Scientist: The target is a methyltransferase type 11 domain-containing protein from the Patescibacteria group: MKLHLGCGHIYIPGFIHIDIDKFPHIDYLRSAADLSIFPDNSVEIIYASHVLAYFDREQVKEVLAEWKRVLVPGGTLRLADRDFAALSSIYQKYGDLEPLLGYLYTLDKVDGKATYLNNIYDYKYLKNLLENTGFINVRRWNWRNNYPANYPDGSQARFFPTPEKDILISLNIECKKP

The starting minibinder is: GGRLAKEEDEKQAKKVKKVLRKHLKKAGVKLKSEEAVDDIVDNTMIQINLGADQSDKEAEKFVKRTVKEAKKLQAQ

Computed backbone of the complex, before any changes:
Amino acid sequence: MKLHLGCGHIYIPGFIHIDIDKFPHIDYLRSAADLSIFPDNSVEIIYASHVLAYFDREQVKEVLAEWKRVLVPGGTLRLADRDFAALSSIYQKYGDLEPLLGYLYTLDKVDGKATYLNNIYDYKYLKNLLENTGFINVRRWNWRNNYPANYPDGSQARFFPTPEKDILISLNIECKKP
Amino acid sequence: GGRLAKEEDEKQAKKVKKVLRKHLKKAGVKLKSEEAVDDIVDNTMIQINLGADQSDKEAEKFVKRTVKEAKKLQAQ
């Protein structure tokens, strides 16, 4: 069993799709924070792209514990989210905040309600958070060599328009349940 | 279900590509290759998905910003 949490309009074959918004491919209309319908140790892979930052610094601990609960031993959690280190380096180089606002402070509407990011990550913070939850083998993953590459999503987000100048602004991290 | 959503994305990507070429020409910006054009289109589609606003207006907003930044880099 493979879960695609907070998938939005993105479809990945072979995954169970879960989102709070209605789309034709959604299997379960529910929060990514609530996987109570799944038994312990029942899920081989969780993929969550640009979802985790919607949970605040306290809520995210409970969310990750729930995701770990449903994963099988040796199961994979694969994440992508906004990379503060990359965004910070872009700001330092160009000195212009306005192009970065959509990544740092997303303002969005879901059913007429404003939705905001409630957290942001760099590698060190996310690694510590994952390890403190009890995940192991925390490492970066390369979107060019992995299955989501055939279905462009936030894990591929880049700031600049040319290959020699593009900067990956997604923090792409995976880890294992022991 | 997912096939229809994919078709709408491909349709919008073609529109974004046309809008990109228009703004590149208007700004006098030259890209190295067709791959660079396609990469900007892909990244624009990713950006509007992240913001959950799939409108053509939002897509054009990202295209304009991309061309502006590319022009700055060309001037360096």

Colleague: All structures and binding outcomes here are predictions from modeled complexes, not measurements.

Scientist: Binder Gln47, in helix 2, hydrogen-bonds to target Tyr103, and loop residue Ala70 grazes target Pro161. Is predicted binding enhanced by Q47F+A70V?

Colleague: Yes, enhanced, so this becomes the reference. Phe47 gives up the hydrogen bond but still lies against Tyr103, while Val70 meets target Thr162. Added nonpolar surface probably helps, though either mutation could be responsible.

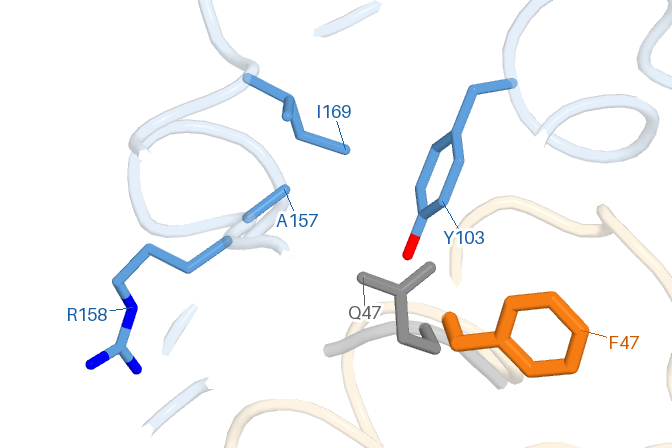
Q47F near target Tyr103 and Ile169, with the old side chain gray, the new one orange and target residues blue. Only one of the repeated predictions is pictured each time, with dashes for its possible hydrogen bonds; a bond that most other predictions lack is treated as absent in the text.

Scientist: Binder Gly1 skims target Tyr11 and His25; Ile46, in helix 2, nestles against target Pro152, Asp153, Gln156 and Ala157. Would G1Y+I46L be expected to mature affinity?

Colleague: No, predicted affinity erodes. Tyr1 finds no lasting partner, Leu46 keeps only Asp153 and Gln156, and binder Asp42 leaves Pro152. Isoleucine's branching may fit this patch better.

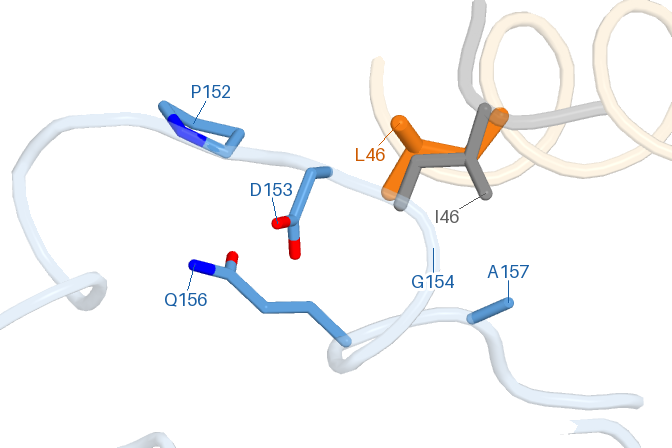
I46L beside target Pro152, Asp153, Gln156 and Ala157.

Scientist: Binder Gln54, in a loop, hydrogen-bonds to target Asp108. Pairing it with the same Gly1 mutation, is G1Y+Q54N modeled as stronger, weaker or unchanged?

Colleague: About unchanged, so the reference stays. Tyr1 brushes target Pro24 and His25, and Asn54 loses the hydrogen bond. That bond seems dispensable, and I46L looks the likelier cause of the previous loss.

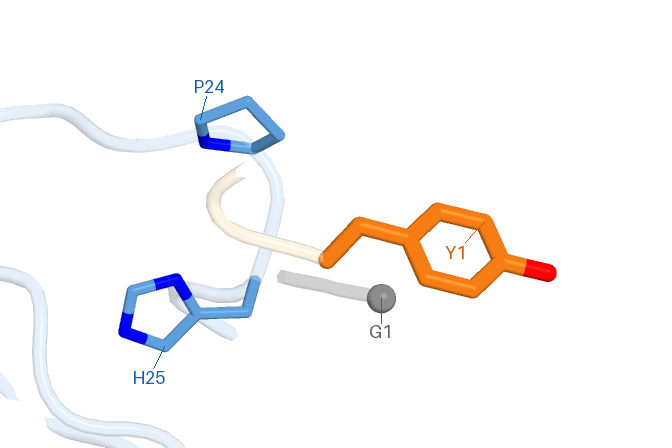
G1Y near target Pro24 and His25.

Scientist: In binder helix 2, Val41 has no regular target contact and Asp42 rests on target Pro152. Is V41P+D42L predicted to benefit engagement?

Colleague: No, it is strongly detrimental, with no reliable binding pose. Proline may disrupt this central helix, though Leu42 could contribute.

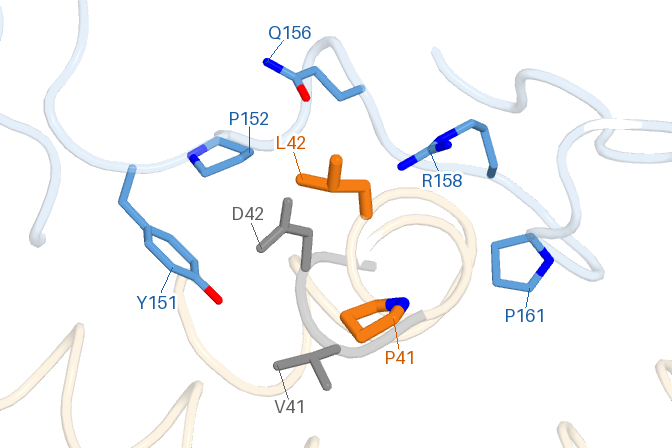
V41P+D42L overlaid on the reference pose, near target Tyr151 and Pro152.

Scientist: Binder Asp39, in helix 2, forms a salt bridge with target Arg158 and lies near target Asp166. Arg65, in helix 3, pairs with target Asp96 and touches Pro99. Does D39R+R65E improve predicted affinity?

Colleague: No, it drops sharply, and the placement becomes uncertain. Both reversals would put like charges where salt bridges were.

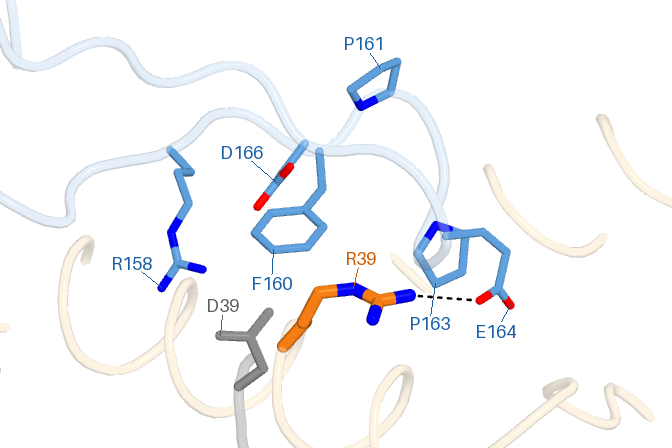
D39R near target Arg158, Glu164 and Asp166.

Scientist: Binder Ile40, in helix 2, contacts target Pro161, and Ile46 occupies the patch from target Pro152 to Ala157. Does I40L+I46D lose predicted affinity?

Colleague: Yes, a great deal, leaving no trustworthy pose. Burying a charge near target Asp153 is plausibly costly, though Leu40's share is unknown.

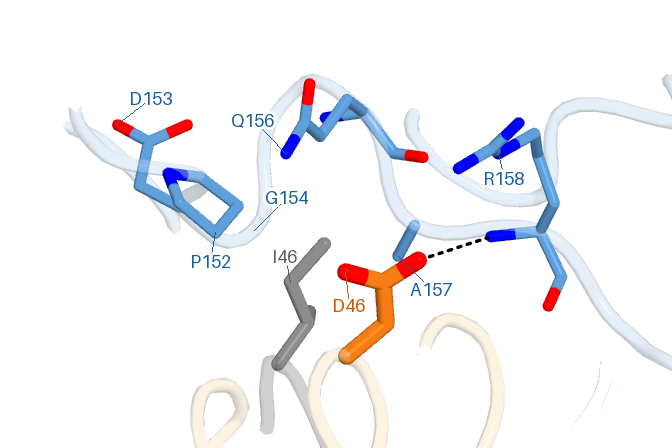
I46D among target Pro152, Asp153, Gln156 and Ala157.

Scientist: Binder Lys6, in helix 1, grazes target Asn150, while Arg65 has its bridge to target Asp96. Is modeled binding enhanced by K6H+R65K?

Colleague: No, greatly diminished, without a dependable pose. Lysine keeps the charge, so arginine's reach or shape may matter, unless His6 is responsible.

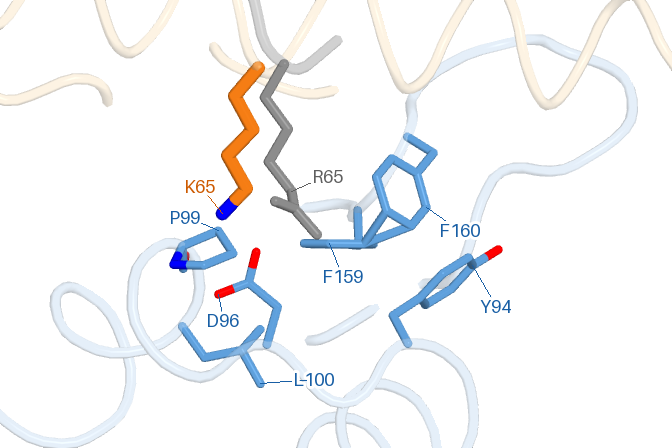
R65K overlaid on the reference pose, near target Asp96 and Pro99.

Scientist: Would V41Y+Q54R, replacing the binder's noncontacting Val41 and the Gln54 that bonds to target Asp108, be expected to mature affinity?

Colleague: No, predicted affinity erodes severely, and no pose is convincing. Losing that bond was tolerated earlier, so the contacts don't explain this. Bulky Tyr41 might disturb the binder's fold.

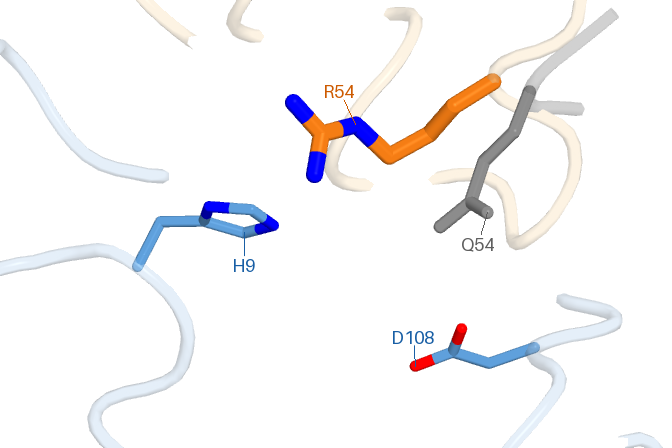
Q54R overlaid on the reference pose, near target His9 and Asp108.

Scientist: Binder Gly2 skims target Asn150. Asn43, in helix 2, hydrogen-bonds to target Arg158's backbone and touches Pro161. How does G2I+N43W sort: predicted stronger, weaker or unchanged?

Colleague: Much weaker, with no credible placement. Tryptophan probably cannot fit where a small polar side chain meets the backbone, although Ile2 changes too.

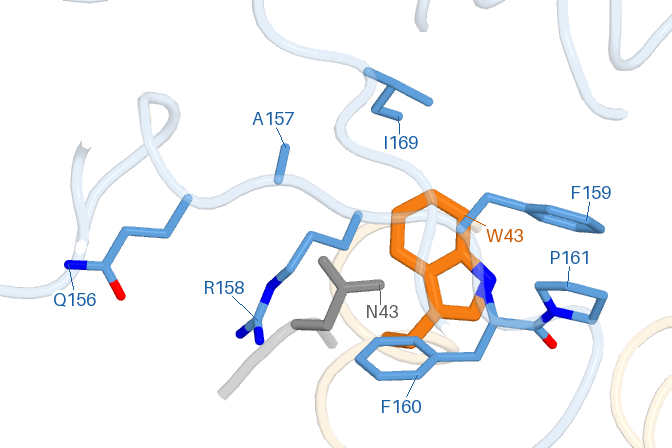
N43W near target Arg158, Phe160 and Pro161.

Scientist: Binder Glu69, in a loop, leans on target Phe160, and Gly1 is peripheral. Is G1S+E69R beneficial in the predictions?

Colleague: No, it is very detrimental, and the pose is unresolved. Position 1 has tolerated tyrosine, so suspicion falls on Arg69, but the contacts give no clear reason.

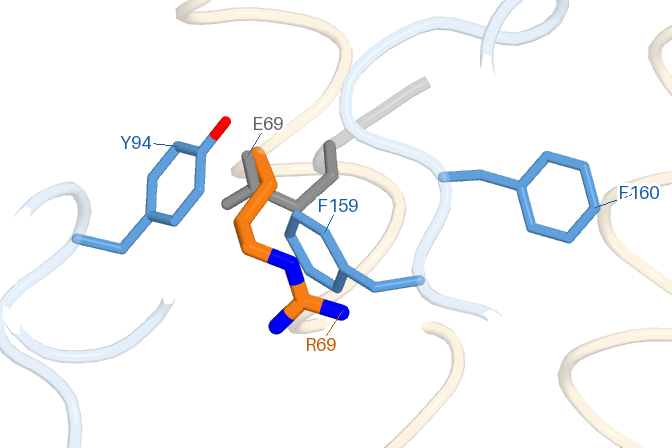
E69R near target Tyr94, Phe159 and Phe160.

Scientist: Binder Asp9, in helix 1, lightly touches target His9 and Tyr151. Changing it along with Glu69, does D9N+E69P improve predicted affinity?

Colleague: Yes, it improves, making this the reference. Asn9 settles against Tyr151, while Pro69 only brushes target Phe160 and Pro161. The pose shifts: binder Leu31 reaches target Pro163 and Glu164, and Lys32 gains a backbone hydrogen bond to Glu164. These gains may outweigh contacts lost by binder Leu50 and Thr66.

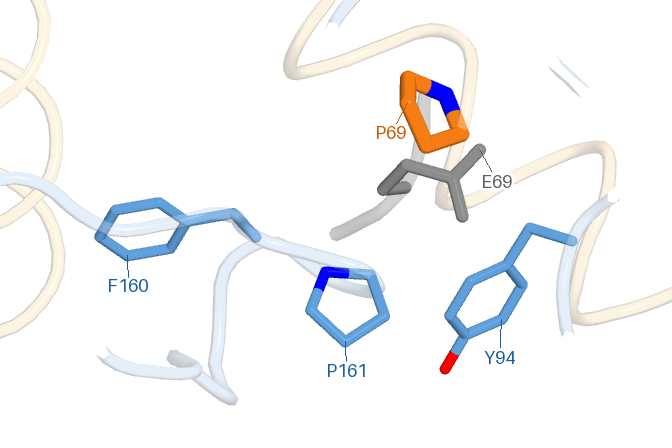
E69P near target Tyr94, Phe160 and Pro161.

Scientist: In the binder's loops, Ala5 grazes target His9 and Ser55 has no partner. Does A5D+S55N lose predicted affinity?

Colleague: No, it gains, and both mutations carry forward. Asp5 meets target Phe23, while Asn55 stays free. Binder Asn9 now contacts target His9, and Leu73 reaches target Lys93 and Gly95, so the benefit may be partly indirect.

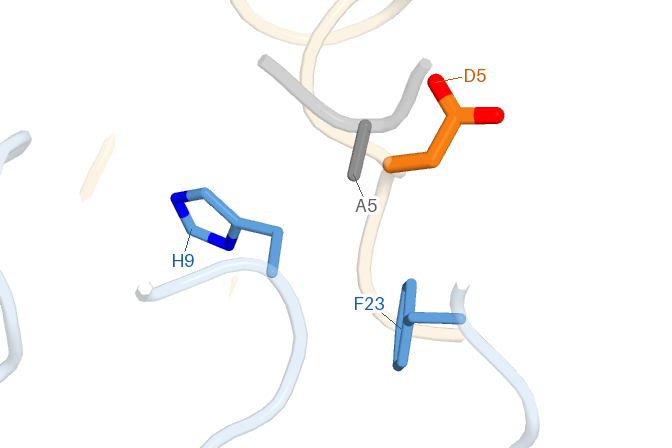
A5D near target His9 and Phe23, with the old binder overlaid on the new pose.

Scientist: Binder Asp39 still pairs with target Arg158, and Ile40 now sits against target Phe160 and Pro163. Is predicted binding enhanced by D39S+I40M?

Colleague: No, heavily diminished. Met40 keeps those partners, but Ser39 trades the salt bridge for contact with Phe160, and the pose shifts. Losing that charge pair is the likelier cause, consistent with the earlier variant containing D39R.

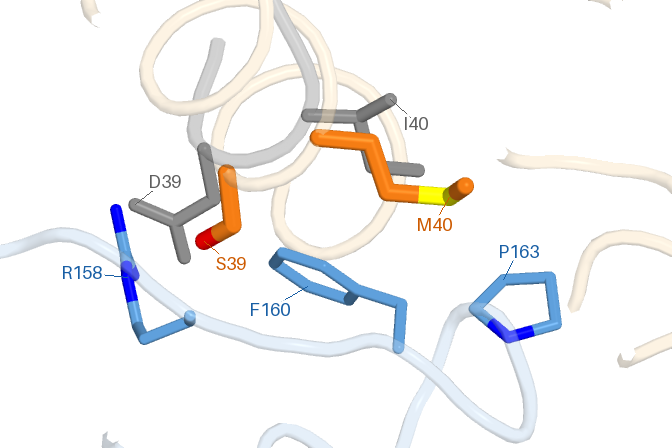
D39S+I40M near target Arg158, Phe160 and Pro163.

Scientist: Neither binder Gly1 nor Ala13, in helix 1, now holds a target contact. Would G1Y+A13Q be expected to mature affinity?

Colleague: No, predicted affinity erodes. Neither new residue engages the target, and binder Asp5 and Lys72 leave target Phe23 and Lys93, respectively. The effect seems indirect.

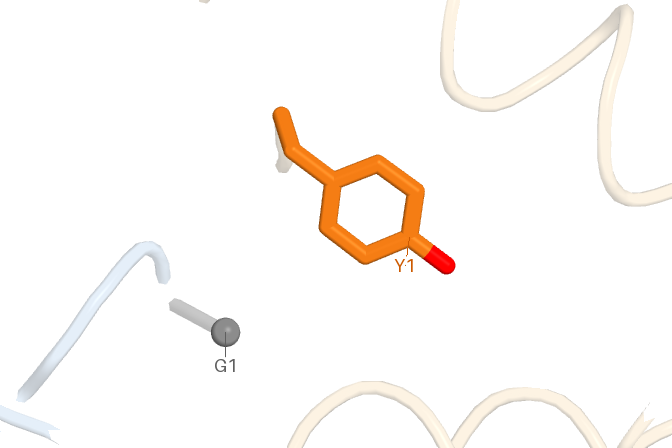
G1Y, with the old binder overlaid on the new pose and no target residue close enough to draw.

Scientist: Binder Leu31, in a loop, lies against target Pro163 and Glu164; Val67, in helix 3, skims Pro163. Is L31Q+V67T modeled as stronger, weaker or unchanged?

Colleague: Weaker. Gln31 loses both partners, Thr67 still skims Pro163, and binder Val70 loses its backbone hydrogen bond to target Pro161. This proline-rich loop probably prefers nonpolar neighbors.

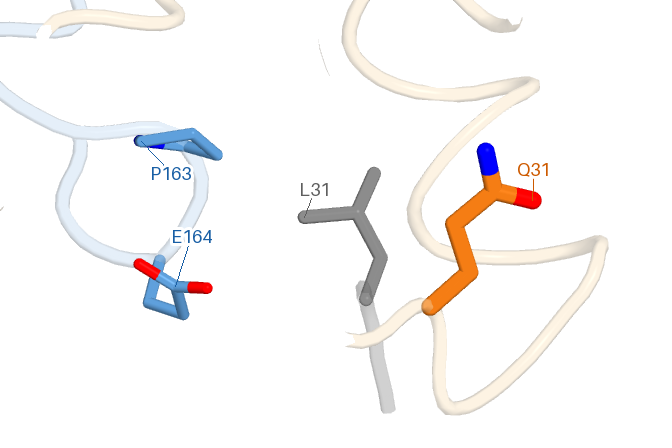
L31Q beside target Pro163 and Glu164.

Scientist: Binder Ala36, in helix 2, and Asp53, in a loop, both lack lasting target contacts. Is A36S+D53L predicted to benefit engagement?

Colleague: Yes, it is beneficial and becomes the reference. Ser36 hydrogen-bonds to target Glu164, a natural partner for a hydroxyl. Leu53 stays free, but neighboring Gln54 gains contact with target Leu107, so either mutation may help.

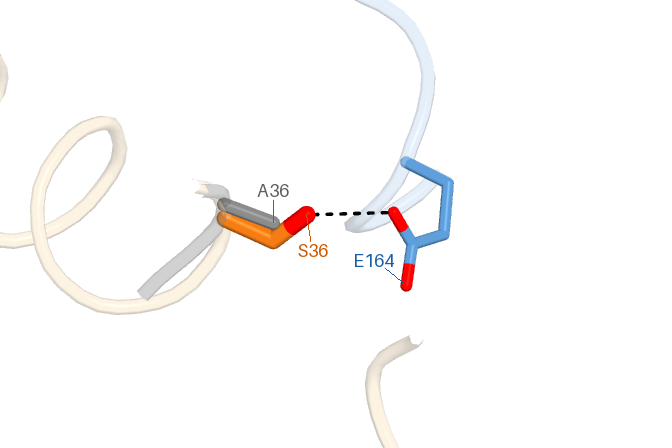
A36S beside target Glu164.

Scientist: Binder Met45, in helix 2, rests on target Tyr151, while Gly1 remains free. Does G1F+M45L improve predicted affinity?

Colleague: No, it holds about steady, so the reference stays. Neither new residue engages the target. Binder Arg3 gains a salt bridge to target Asp21, and Asn49 a hydrogen bond to target His9, perhaps offsetting the lost contact.

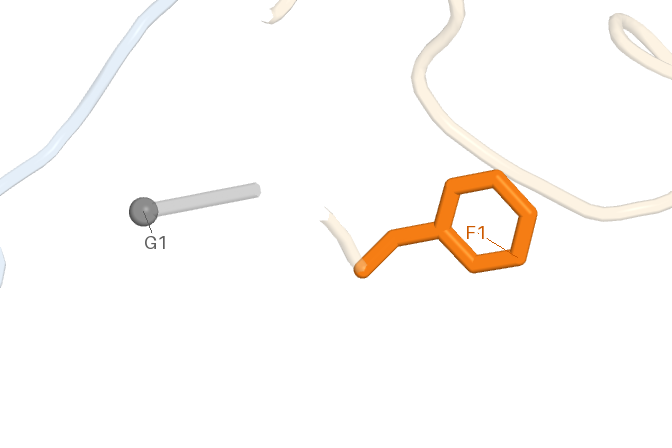
G1F, with the old binder overlaid on the new pose and no target residue close enough to draw.

Scientist: Which design is best overall?

Colleague: The one carrying A5D+D9N+A36S+Q47F+D53L+S55N+E69P+A70V, predicted to bind far better than the start, with a confidently modeled interface: GGRLDKEENEKQAKKVKKVLRKHLKKAGVKLKSEESVDDIVDNTMIFINLGALQNDKEAEKFVKRTVKPVKKLQAQ

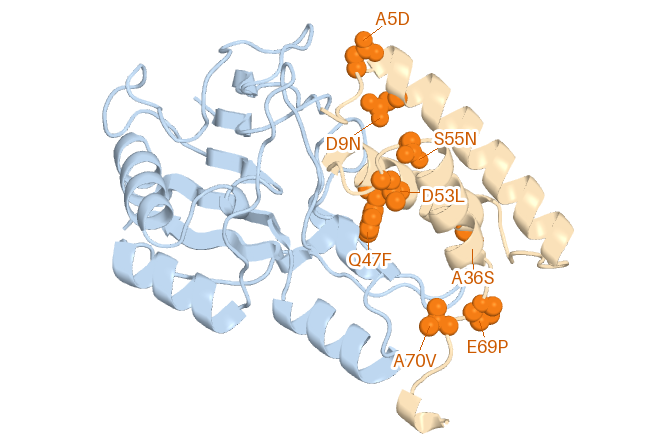
The final complex, with the target pale blue, the binder pale orange and side chains differing from the start as orange spheres.

Scientist: What does this target want from a binder?

Colleague: The predictions favor a helix 2 with acidic Asp39 facing target Arg158, compact Asn43 bonding to that residue's backbone, and branched, nonpolar Ile46 against target Pro152 and Ala157. They also favor aromatic Phe47 beside target Tyr103 and Ile169, and Ser36's hydroxyl at target Glu164.

Nonpolar binder residues Leu31, Ile40 and Val70 suit the target loop from Phe160 to Pro163. Arg65, finally paired with target Glu98, seems best left as arginine.

Since mutations came in pairs, individual assignments remain inferences. Still, the predictions argue against removing the charges at binder positions 39 and 65, placing proline or bulk at 41, enlarging 43, or making 31 or 46 polar. Aromatic residues at position 1 bring no evident gain.